# Design review: an antibody Fv against a Bacillota HMA domain

The starting design is an antibody Fv that sits across the helices and an adjoining loop of an HMA domain-containing protein from Bacillota.

Target: MTVINVEGMHCEKCVERIEKAMNEAGLDYKVSLADKTVEIDGCEHCVKTAMEILDDLGFDGEIEA

Starting design: VH: QVQLVQSGAEVKKPGASVKVSCKASGYNFLGRSIHWVRQAPGQGLEWVGWIYPGAGITFYAQKFRGRVTMTRDTSISTAYMELSRLRSDDTAVYYCARPRRIVSPGDGFYWGRGTLVTVSS VL: QAVLTQPPSVSGAPGQRVTISCTGSSSNGGGIKYVHWYQQLPGTAPKLLIYGNNKRASGVPDRFSGSKSGTSASLAITGLQAEDEADYYCQSRNPYDPGTVFGGGTQLTVL

The two are predicted to dock like this:
Amino acid sequence: MTVINVEGMHCEKCVERIEKAMNEAGLDYKVSLADKTVEIDGCEHCVKTAMEILDDLGFDGEIEA
Amino acid sequence: QVQLVQSGAEVKKPGASVKVSCKASGYNFLGRSIHWVRQAPGQGLEWVGWIYPGAGITFYAQKFRGRVTMTRDTSISTAYMELSRLRSDDTAVYYCARPRRIVSPGDGFYWGRGTLVTVSS
Amino acid sequence: QAVLTQPPSVSGAPGQRVTISCTGSSSNGGGIKYVHWYQQLPGTAPKLLIYGNNKRASGVPDRFSGSKSGTSASLAITGLQAEDEADYYCQSRNPYDPGTVFGGGTQLTVL
């Protein structure tokens, strides 16, 4: 499980957009608005895809060490 | 190489609508957002919104909400921007642009050549 | 609402150095991380010059440079040439929503 911090995720509309894009991409994920995180279950390629999606949706994702 | 080819110039009357197209090539159309940016004569760049073609997700600048609709046709790798209830101050060149991922998020854009939309009575 | 402020115009003689500022508004406009710069020649689409505050795009001469300190960014052009006469825009991601913000633009005149 890779945790991505998404400081720009401020509302339920942000969550809806992220979920829609992640579902379309077939990713295995969890979104937490309270923590401002997106967790990705999968390989390095899945995490890279998730980071690209977040960027295109207008979010700066930062992978937690 | 990435190319964004836009539709030709349009002349419209106030109250009409316009639909500008942006055909993408050289990359996976579904995987990258397309932004629309306009520039009125002698004025600066004004961001209109973006569409994420894979899921059809859109986000519009507040100024244009209620008047702009962004869509896409994935079978021909083409994005569209439709602006309704046109008025004379909507006269502008409308650019489509795709994010460049060079090093970090938000690394600027690849730009189309622009589409002039003229709104006159 | 996020705002990027640029001077409306700057000028310089050939061979000189000019700078163009891009300042974020403190009113709900804080939190700008990365500033990008574009050159726009008359009748053309903008061309990326500088991305990520200080990195030159491919093919951009090293006399173009960028920097950022806090909410203020700067584009510097040394060895000014007649071909540099253009409009220059800064751009950043909106810190409060998924949108994008452009500065108002700066017209550079080469005397």
């Amino acid at each position: 499980m890779t945790v991505i911090n998404v400081e720009g995720m401020h509302c339920e509309k942000c969550v809806e957009r992220i979920e829609k894009a992640m579902n379309e991409a077939g990713l295995d994920y969890k979104v937490s608005l309270a923590d401002k995180t997106v967790e990705i279950d999968g390989c390095e390629h899945c995490v890279k895809t998730a980071m690209e999606i977040l960027d295109d949706l207008g979010f700066d994702g930062e992978i937690e060490a | 190489q990435v190319q964004l080819v836009q539709s030709g110039a349009e002349v419209k009357k106030p109250g009409a609508s316009v639909k500008v197209s942006c055909k993408a090539s050289g990359y996976n159309f579904l995987g990258r957002s397309i932004h629309w940016v306009r520039q009125a004569p002698g004025q600066g760049l004004e961001w209109v919104g973006w569409i994420y073609p894979g899921a059809g997700i859109t986000f519009y600048a507040q100024k244009f909400r209620g008047r702009v609709t962004m869509t896409r046709d994935t079978s021909i790798s083409t994005a569209y921007m439709e602006l309704s209830r046109l008025r004379s101050d909507d006269t502008a060149v409308y650019y489509c642009a795709r994010p460049r991922r060079i090093v970090s998020p938000g690394d600027g854009f690849y730009w189309g050549r622009g589409t002039l939309v003229t709104v006159s009575s | 609402q996020a705002v990027l402020t640029q001077p409306p115009s700057v000028s310089g003689a050939p061979g000189q150095r000019v700078t163009i500022s891009c300042t974020g508004s403190s009113s709900n406009g804080g939190g700008i991380k990365y500033v990008h710069w574009y050159q726009q020649l008359p009748g053309t689409a903008p061309k990326l010059l500088i991305y990520g505050n200080n990195k030159r795009a491919s093919g951009v001469p090293d006399r173009f440079s960028g920097s950022k300190s806090g909410t203020s960014a700067s584009l510097a052009i040394t060895g000014l040439q007649a071909e540099d006469e253009a409009d220059y825009y800064c751009q950043s991601r909106n810190p409060y929503d998924p949108g994008t913000v452009f500065g108002g633009g700066t017209q550079l005149t080469v005397l």

Numbering is sequential along each chain. Binder residues are marked VH or VL, and unmarked residues belong to the target. All structures and binding outcomes here come from a predictive model, not from measurement.

CDR-H2 covers a patch formed by R17, K20, A21 and L57. Alongside it, VH R32 forms salt bridges with D55 and D56, and VH R101 lies against E52 and D55. VL R93 pairs with D55 and D60, and VL K33 with E62.

## Round 1: VH G106Y / VL R93H

VH G106Y / VL R93H scores far below the starting design, and the model cannot place it reliably. Histidine is shorter than arginine and mostly neutral, so it probably cannot maintain the salt bridges to D55 and D60. Tyrosine may also crowd the spot where the VH G106 backbone hydrogen-bonds to D55.

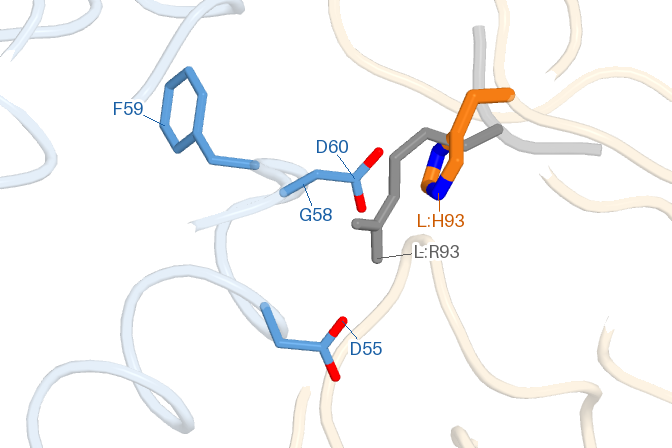
VL R93H overlaid on the earlier pose near D55 and D60, with the old side chain gray, the new one orange and target residues blue. Here and below, any dashes link polar atoms that lie close in one sampled model; only those that persist from model to model count as bonds in the text.

## Round 2: VH S33K / VH P105K

VH S33K / VH P105K is predicted to be very damaging and yields no dependable binding geometry. VH S33 fits against D56 and hydrogen-bonds to its backbone, while VH P105 only grazes D55 and D60. Lysine complements these acids in charge but may be too long for the serine's place.

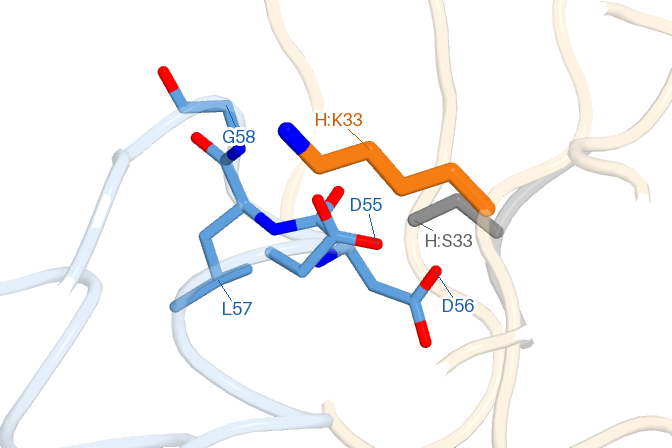
VH S33K superimposed on the earlier pose, beside D55, D56 and L57.

## Round 3: VH I57Y / VL R93P

Predicted affinity decreases sharply with VH I57Y / VL R93P, and the Fv's placement becomes uncertain. Proline cannot reproduce the salt bridges of VL R93. Tyrosine may be too bulky where VH I57 nestles among R17, K20, A21 and L57.

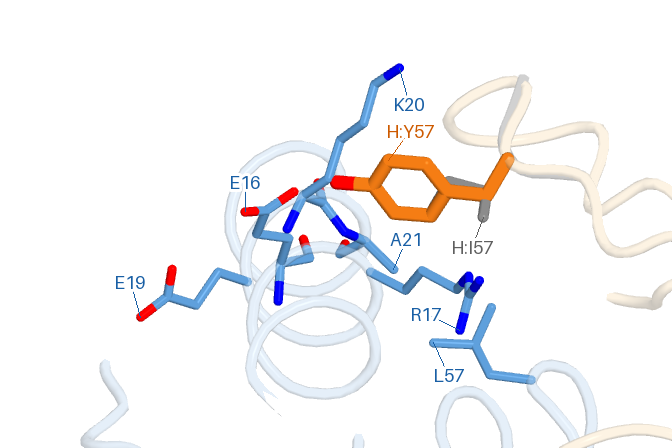
VH I57Y overlaid on the earlier pose, with R17, K20, A21 and L57.

## Round 4: VH Y52L / VH P105K

VH Y52L / VH P105K is expected to hurt. Leucine keeps the tyrosine's contacts with D56 and L57 but no longer reaches A21, and the lysine finds no lasting partner. VH D107 also approaches the like-charged D55, a possible further cost.

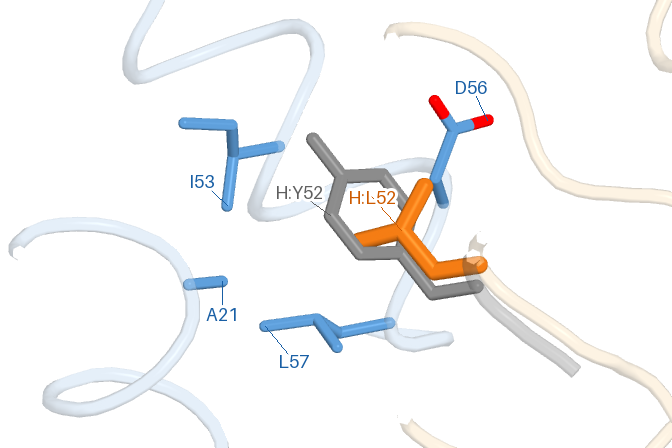
VH Y52L with A21, D56 and L57.

## Round 5: VH Y52V / VH G54Q

The modelled interface deteriorates with VH Y52V / VH G54Q. Valine retains D56 but loses A21 and L57. Glutamine adds packing and a hydrogen bond to the E24 backbone, apparently too little to make up for the missing ring.

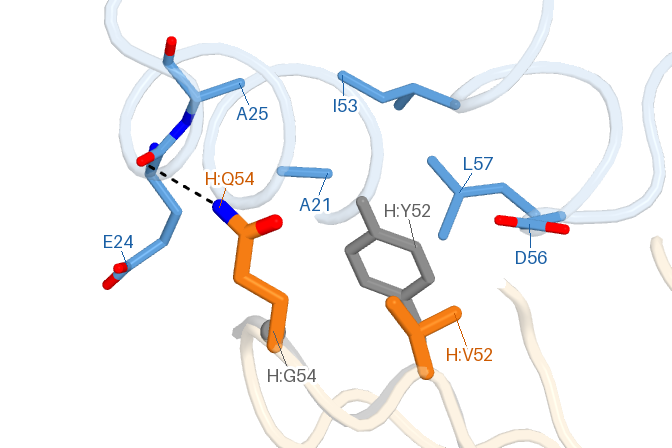
VH Y52V / VH G54Q with A21, E24, D56 and L57.

## Round 6: VH G31L / VL P98S

VH G31L / VL P98S scores above the starting design, and both replacements are carried forward. Serine trades the proline's packing against F59 for a hydrogen bond to the L57 backbone. Leucine only skims E52 and D56, although VH R32 and the VH I102 backbone now engage E52. Either replacement could be responsible.

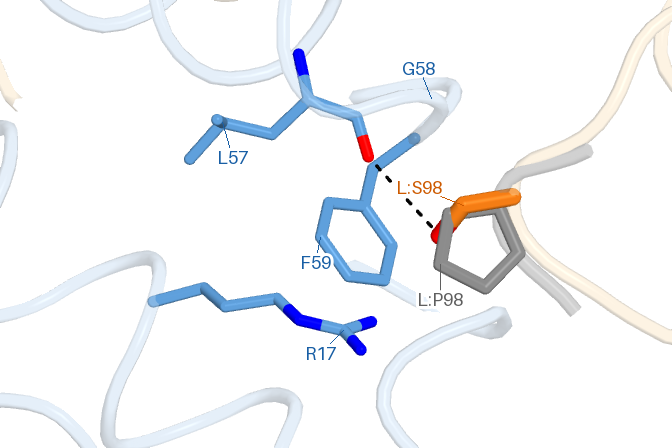
VL P98S with L57, G58 and F59.

## Round 7: VH R32K / VL S98Y

VH R32K / VL S98Y scores below the best design so far. Lysine pairs with E52 in place of the arginine's D55 and D56. Tyrosine lies against C14, G58 and F59 but gives up the hydrogen bond to L57, and CDR-H3 loses bonds to E52. The lost polar contacts seem to outweigh the added packing.

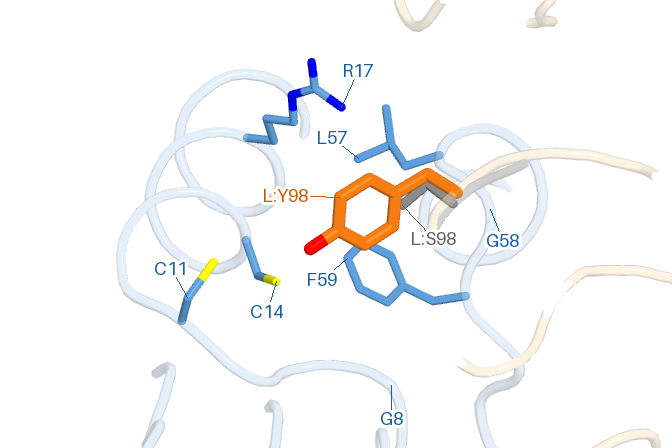
VL S98Y with C14, L57, G58 and F59.

## Round 8: VH V103M / VL S98W

VH V103M / VL S98W is expected to hurt considerably. Methionine touches K48 and M51 but drops the valine's packing and backbone hydrogen bond with E52. Tryptophan spreads over C14, R17, G58 and F59 without bonding to L57. Again, extra bulk appears to be a poor substitute for hydrogen bonds.

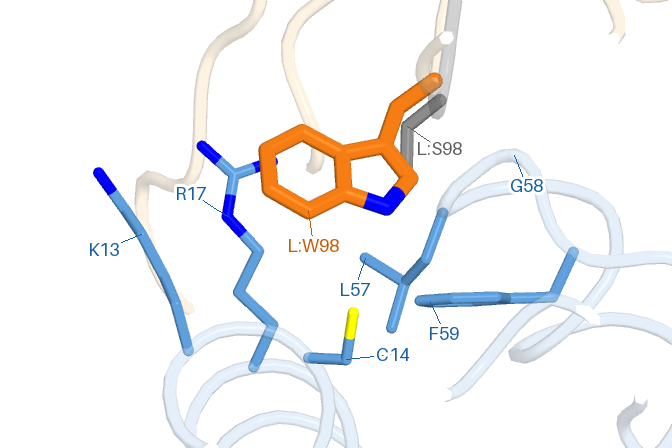
VL S98W with C14, R17, L57 and F59.

## Round 9: VH S33Y / VH I102Y

With VH S33Y / VH I102Y, predicted affinity falls steeply and no convincing complex emerges. The original residues sit close to the target helix, VH S33 at D56 and VH I102 at M51, E52 and D55. An aromatic ring at either position could push that helix away.

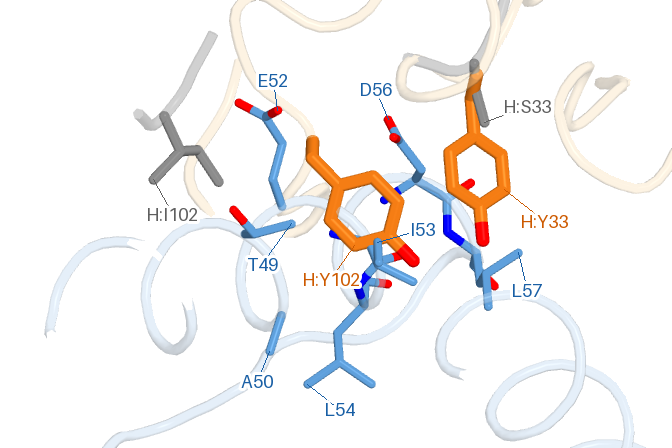
VH S33Y / VH I102Y superimposed on the earlier pose, near E52, I53 and D56.

## Round 10: VH Y52M / VL S98G

The modelled interface deteriorates markedly with VH Y52M / VL S98G. Methionine misses A21, as leucine and valine do at this position. Glycine has no hydroxyl to offer the L57 backbone, which suggests that small size alone may not suffice at VL 98.

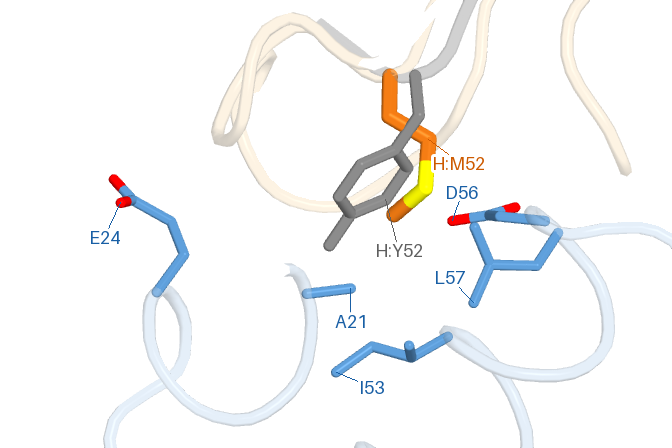
VH Y52M with A21, D56 and L57.

## Round 11: VH R32K / VL S98F

VH R32K / VL S98F scores far below the best design so far. The salt bridges from VH R32 to D55 and D56 disappear, and this time lysine forms none of its own. Phenylalanine contacts C14, G58 and F59, but its ring cannot replace the serine's hydrogen bond.

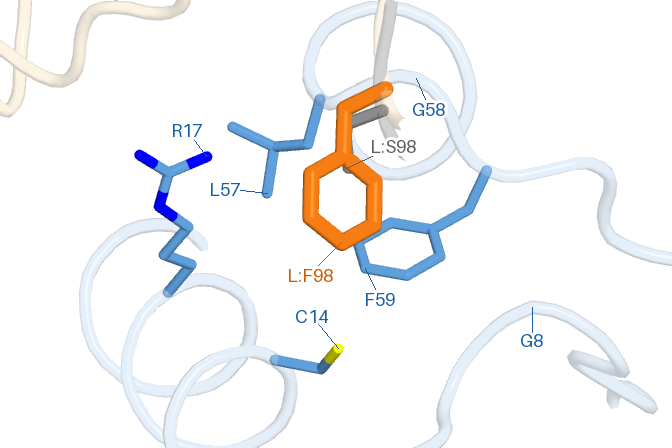
VL S98F with C14, L57, G58 and F59.

## Round 12: VL G31A / VL R93K

Predicted affinity increases with VL G31A / VL R93K, and both are kept. Lysine preserves the salt bridges to D55 and D60 and extends its packing to D55 and F59, though the arginine's hydrogen bonds to the target backbone are lost. Alanine, like the glycine before it, makes no consistent contact. Lysine is thus the likelier contributor, but an effect of alanine on loop shape remains possible.

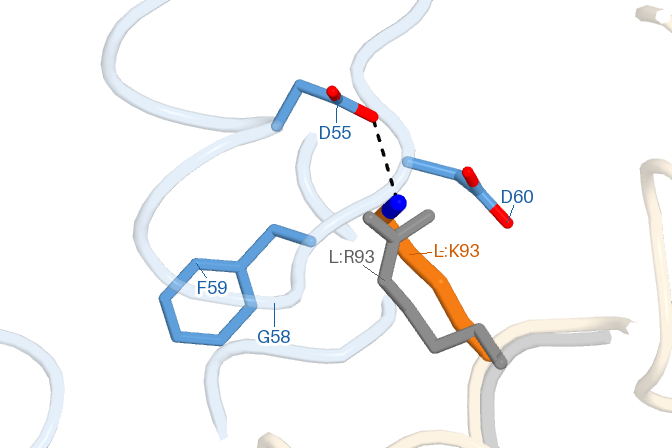
VL R93K with D55, G58, F59 and D60.

## Round 13: VH G54F / VL K93R

VH G54F / VL K93R is predicted to be highly damaging. The restored arginine still bridges D55 and D60, and phenylalanine adds packing against E24 and A25. However, backbone hydrogen bonds from VH A55 to E24 and from VH I102 to E52 vanish. The ring may shift how VH sits, although its effect cannot be separated from the reversion.

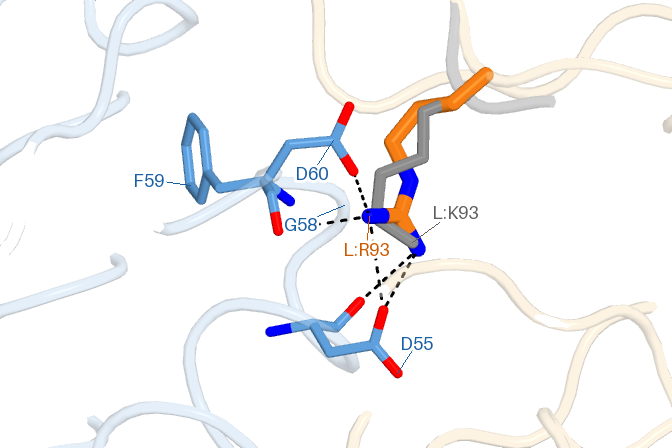
VL K93R with D55, G58, F59 and D60.

## Round 14: VH I102L / VL K93N

VH I102L / VL K93N greatly decreases predicted affinity, leaving the binding mode unresolved. Short, neutral asparagine cannot form the lysine's salt bridges to D55 and D60. Leucine's different branching may also disturb the fit of VH I102 against E52 and D55.

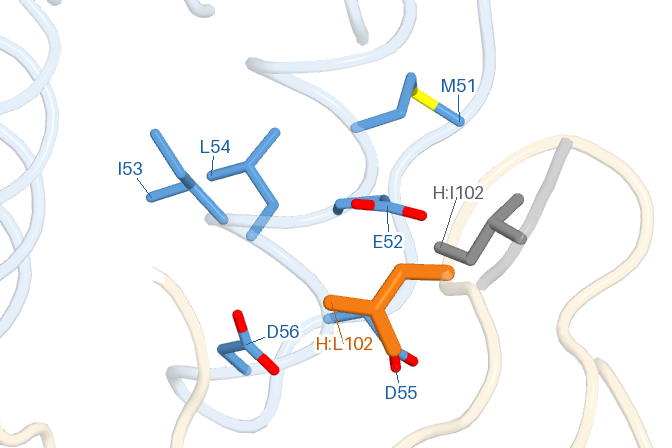
VH I102L overlaid on the earlier pose, with M51, E52 and D55.

## Round 15: VH G56D / VH R100I

VH G56D / VH R100I is predicted to be advantageous and becomes the best design so far. Neither old residue holds the target, and the new ones merely brush it, aspartate at K20 and isoleucine at D55. Their neighbors gain packing against A21, E24 and D55, while several polar contacts go, including the VH R32 salt bridge to D55. The contacts do not clearly explain the gain.

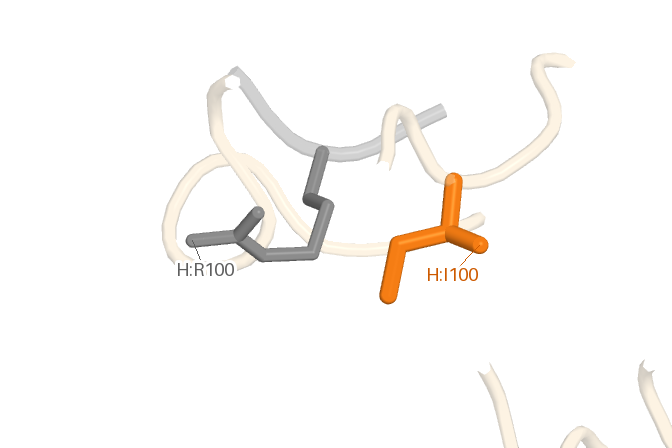
VH R100I, with no target residue near enough to draw.

## Round 16: VH D56S / VL K33Q

The modelled interface deteriorates badly with VH D56S / VL K33Q. Glutamine loses the lysine's salt bridge to E62 and its hydrogen bond to the D60 backbone, while serine loses the aspartate's light touch on K20. Weaker charge complementarity is a plausible cause.

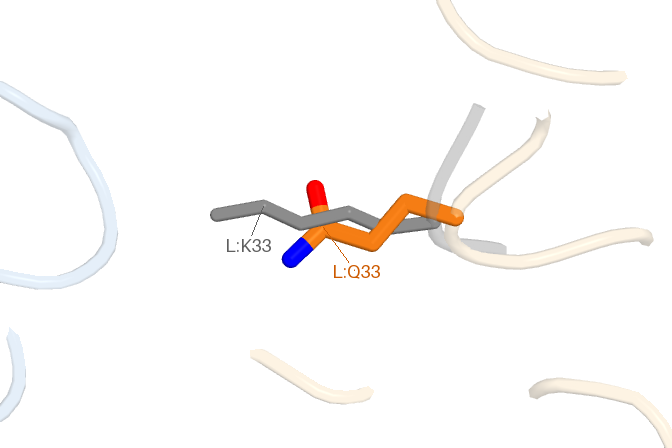
VL K33Q, with the earlier binder overlaid on the new pose and no target residue near enough to draw.

## What this target wants from a binder

The best design overall comes from round 15 and scores far above the start. It carries VH G31L / VH G56D / VH R100I and VL G31A / VL R93K / VL P98S.

Final design: VH: QVQLVQSGAEVKKPGASVKVSCKASGYNFLLRSIHWVRQAPGQGLEWVGWIYPGADITFYAQKFRGRVTMTRDTSISTAYMELSRLRSDDTAVYYCARPIRIVSPGDGFYWGRGTLVTVSS VL: QAVLTQPPSVSGAPGQRVTISCTGSSSNGGAIKYVHWYQQLPGTAPKLLIYGNNKRASGVPDRFSGSKSGTSASLAITGLQAEDEADYYCQSKNPYDSGTVFGGGTQLTVL

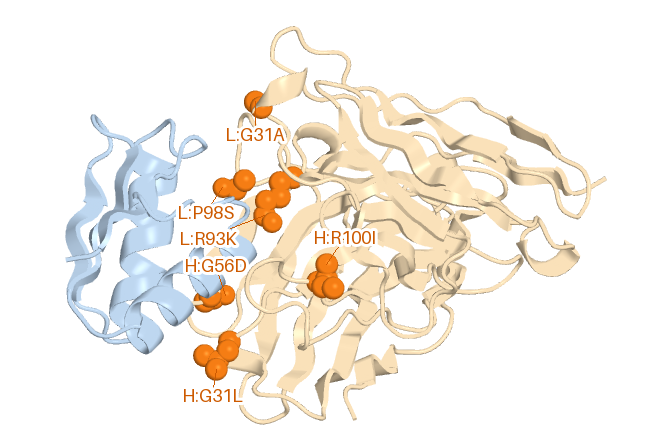
The final complex, with the target pale blue, the binder pale orange and side chains that differ from the start as orange spheres.

Because every replacement comes in a pair, preferences at single positions are inferences. The predictions favor long, positive side chains facing the target's acids: VH R32 at D56, VH R101 at E52 and D56, VL K93 at D55 and D60, and VL K33 at E62. They also favor serines at VH 33 and VL 98, bonding to the backbone of D56 and L57. The adjacent patch suits aromatic and hydrophobic residues, with VH Y52 spanning A21 and L57, supported by VH W50, VH I57 and VH F59.

The predictions disfavor neutral residues at VL 33 and VL 93, lysine at VH 32, aliphatic substitutes for VH Y52, and new aromatic rings at close approaches such as VH 33, VH 102 and VL 98.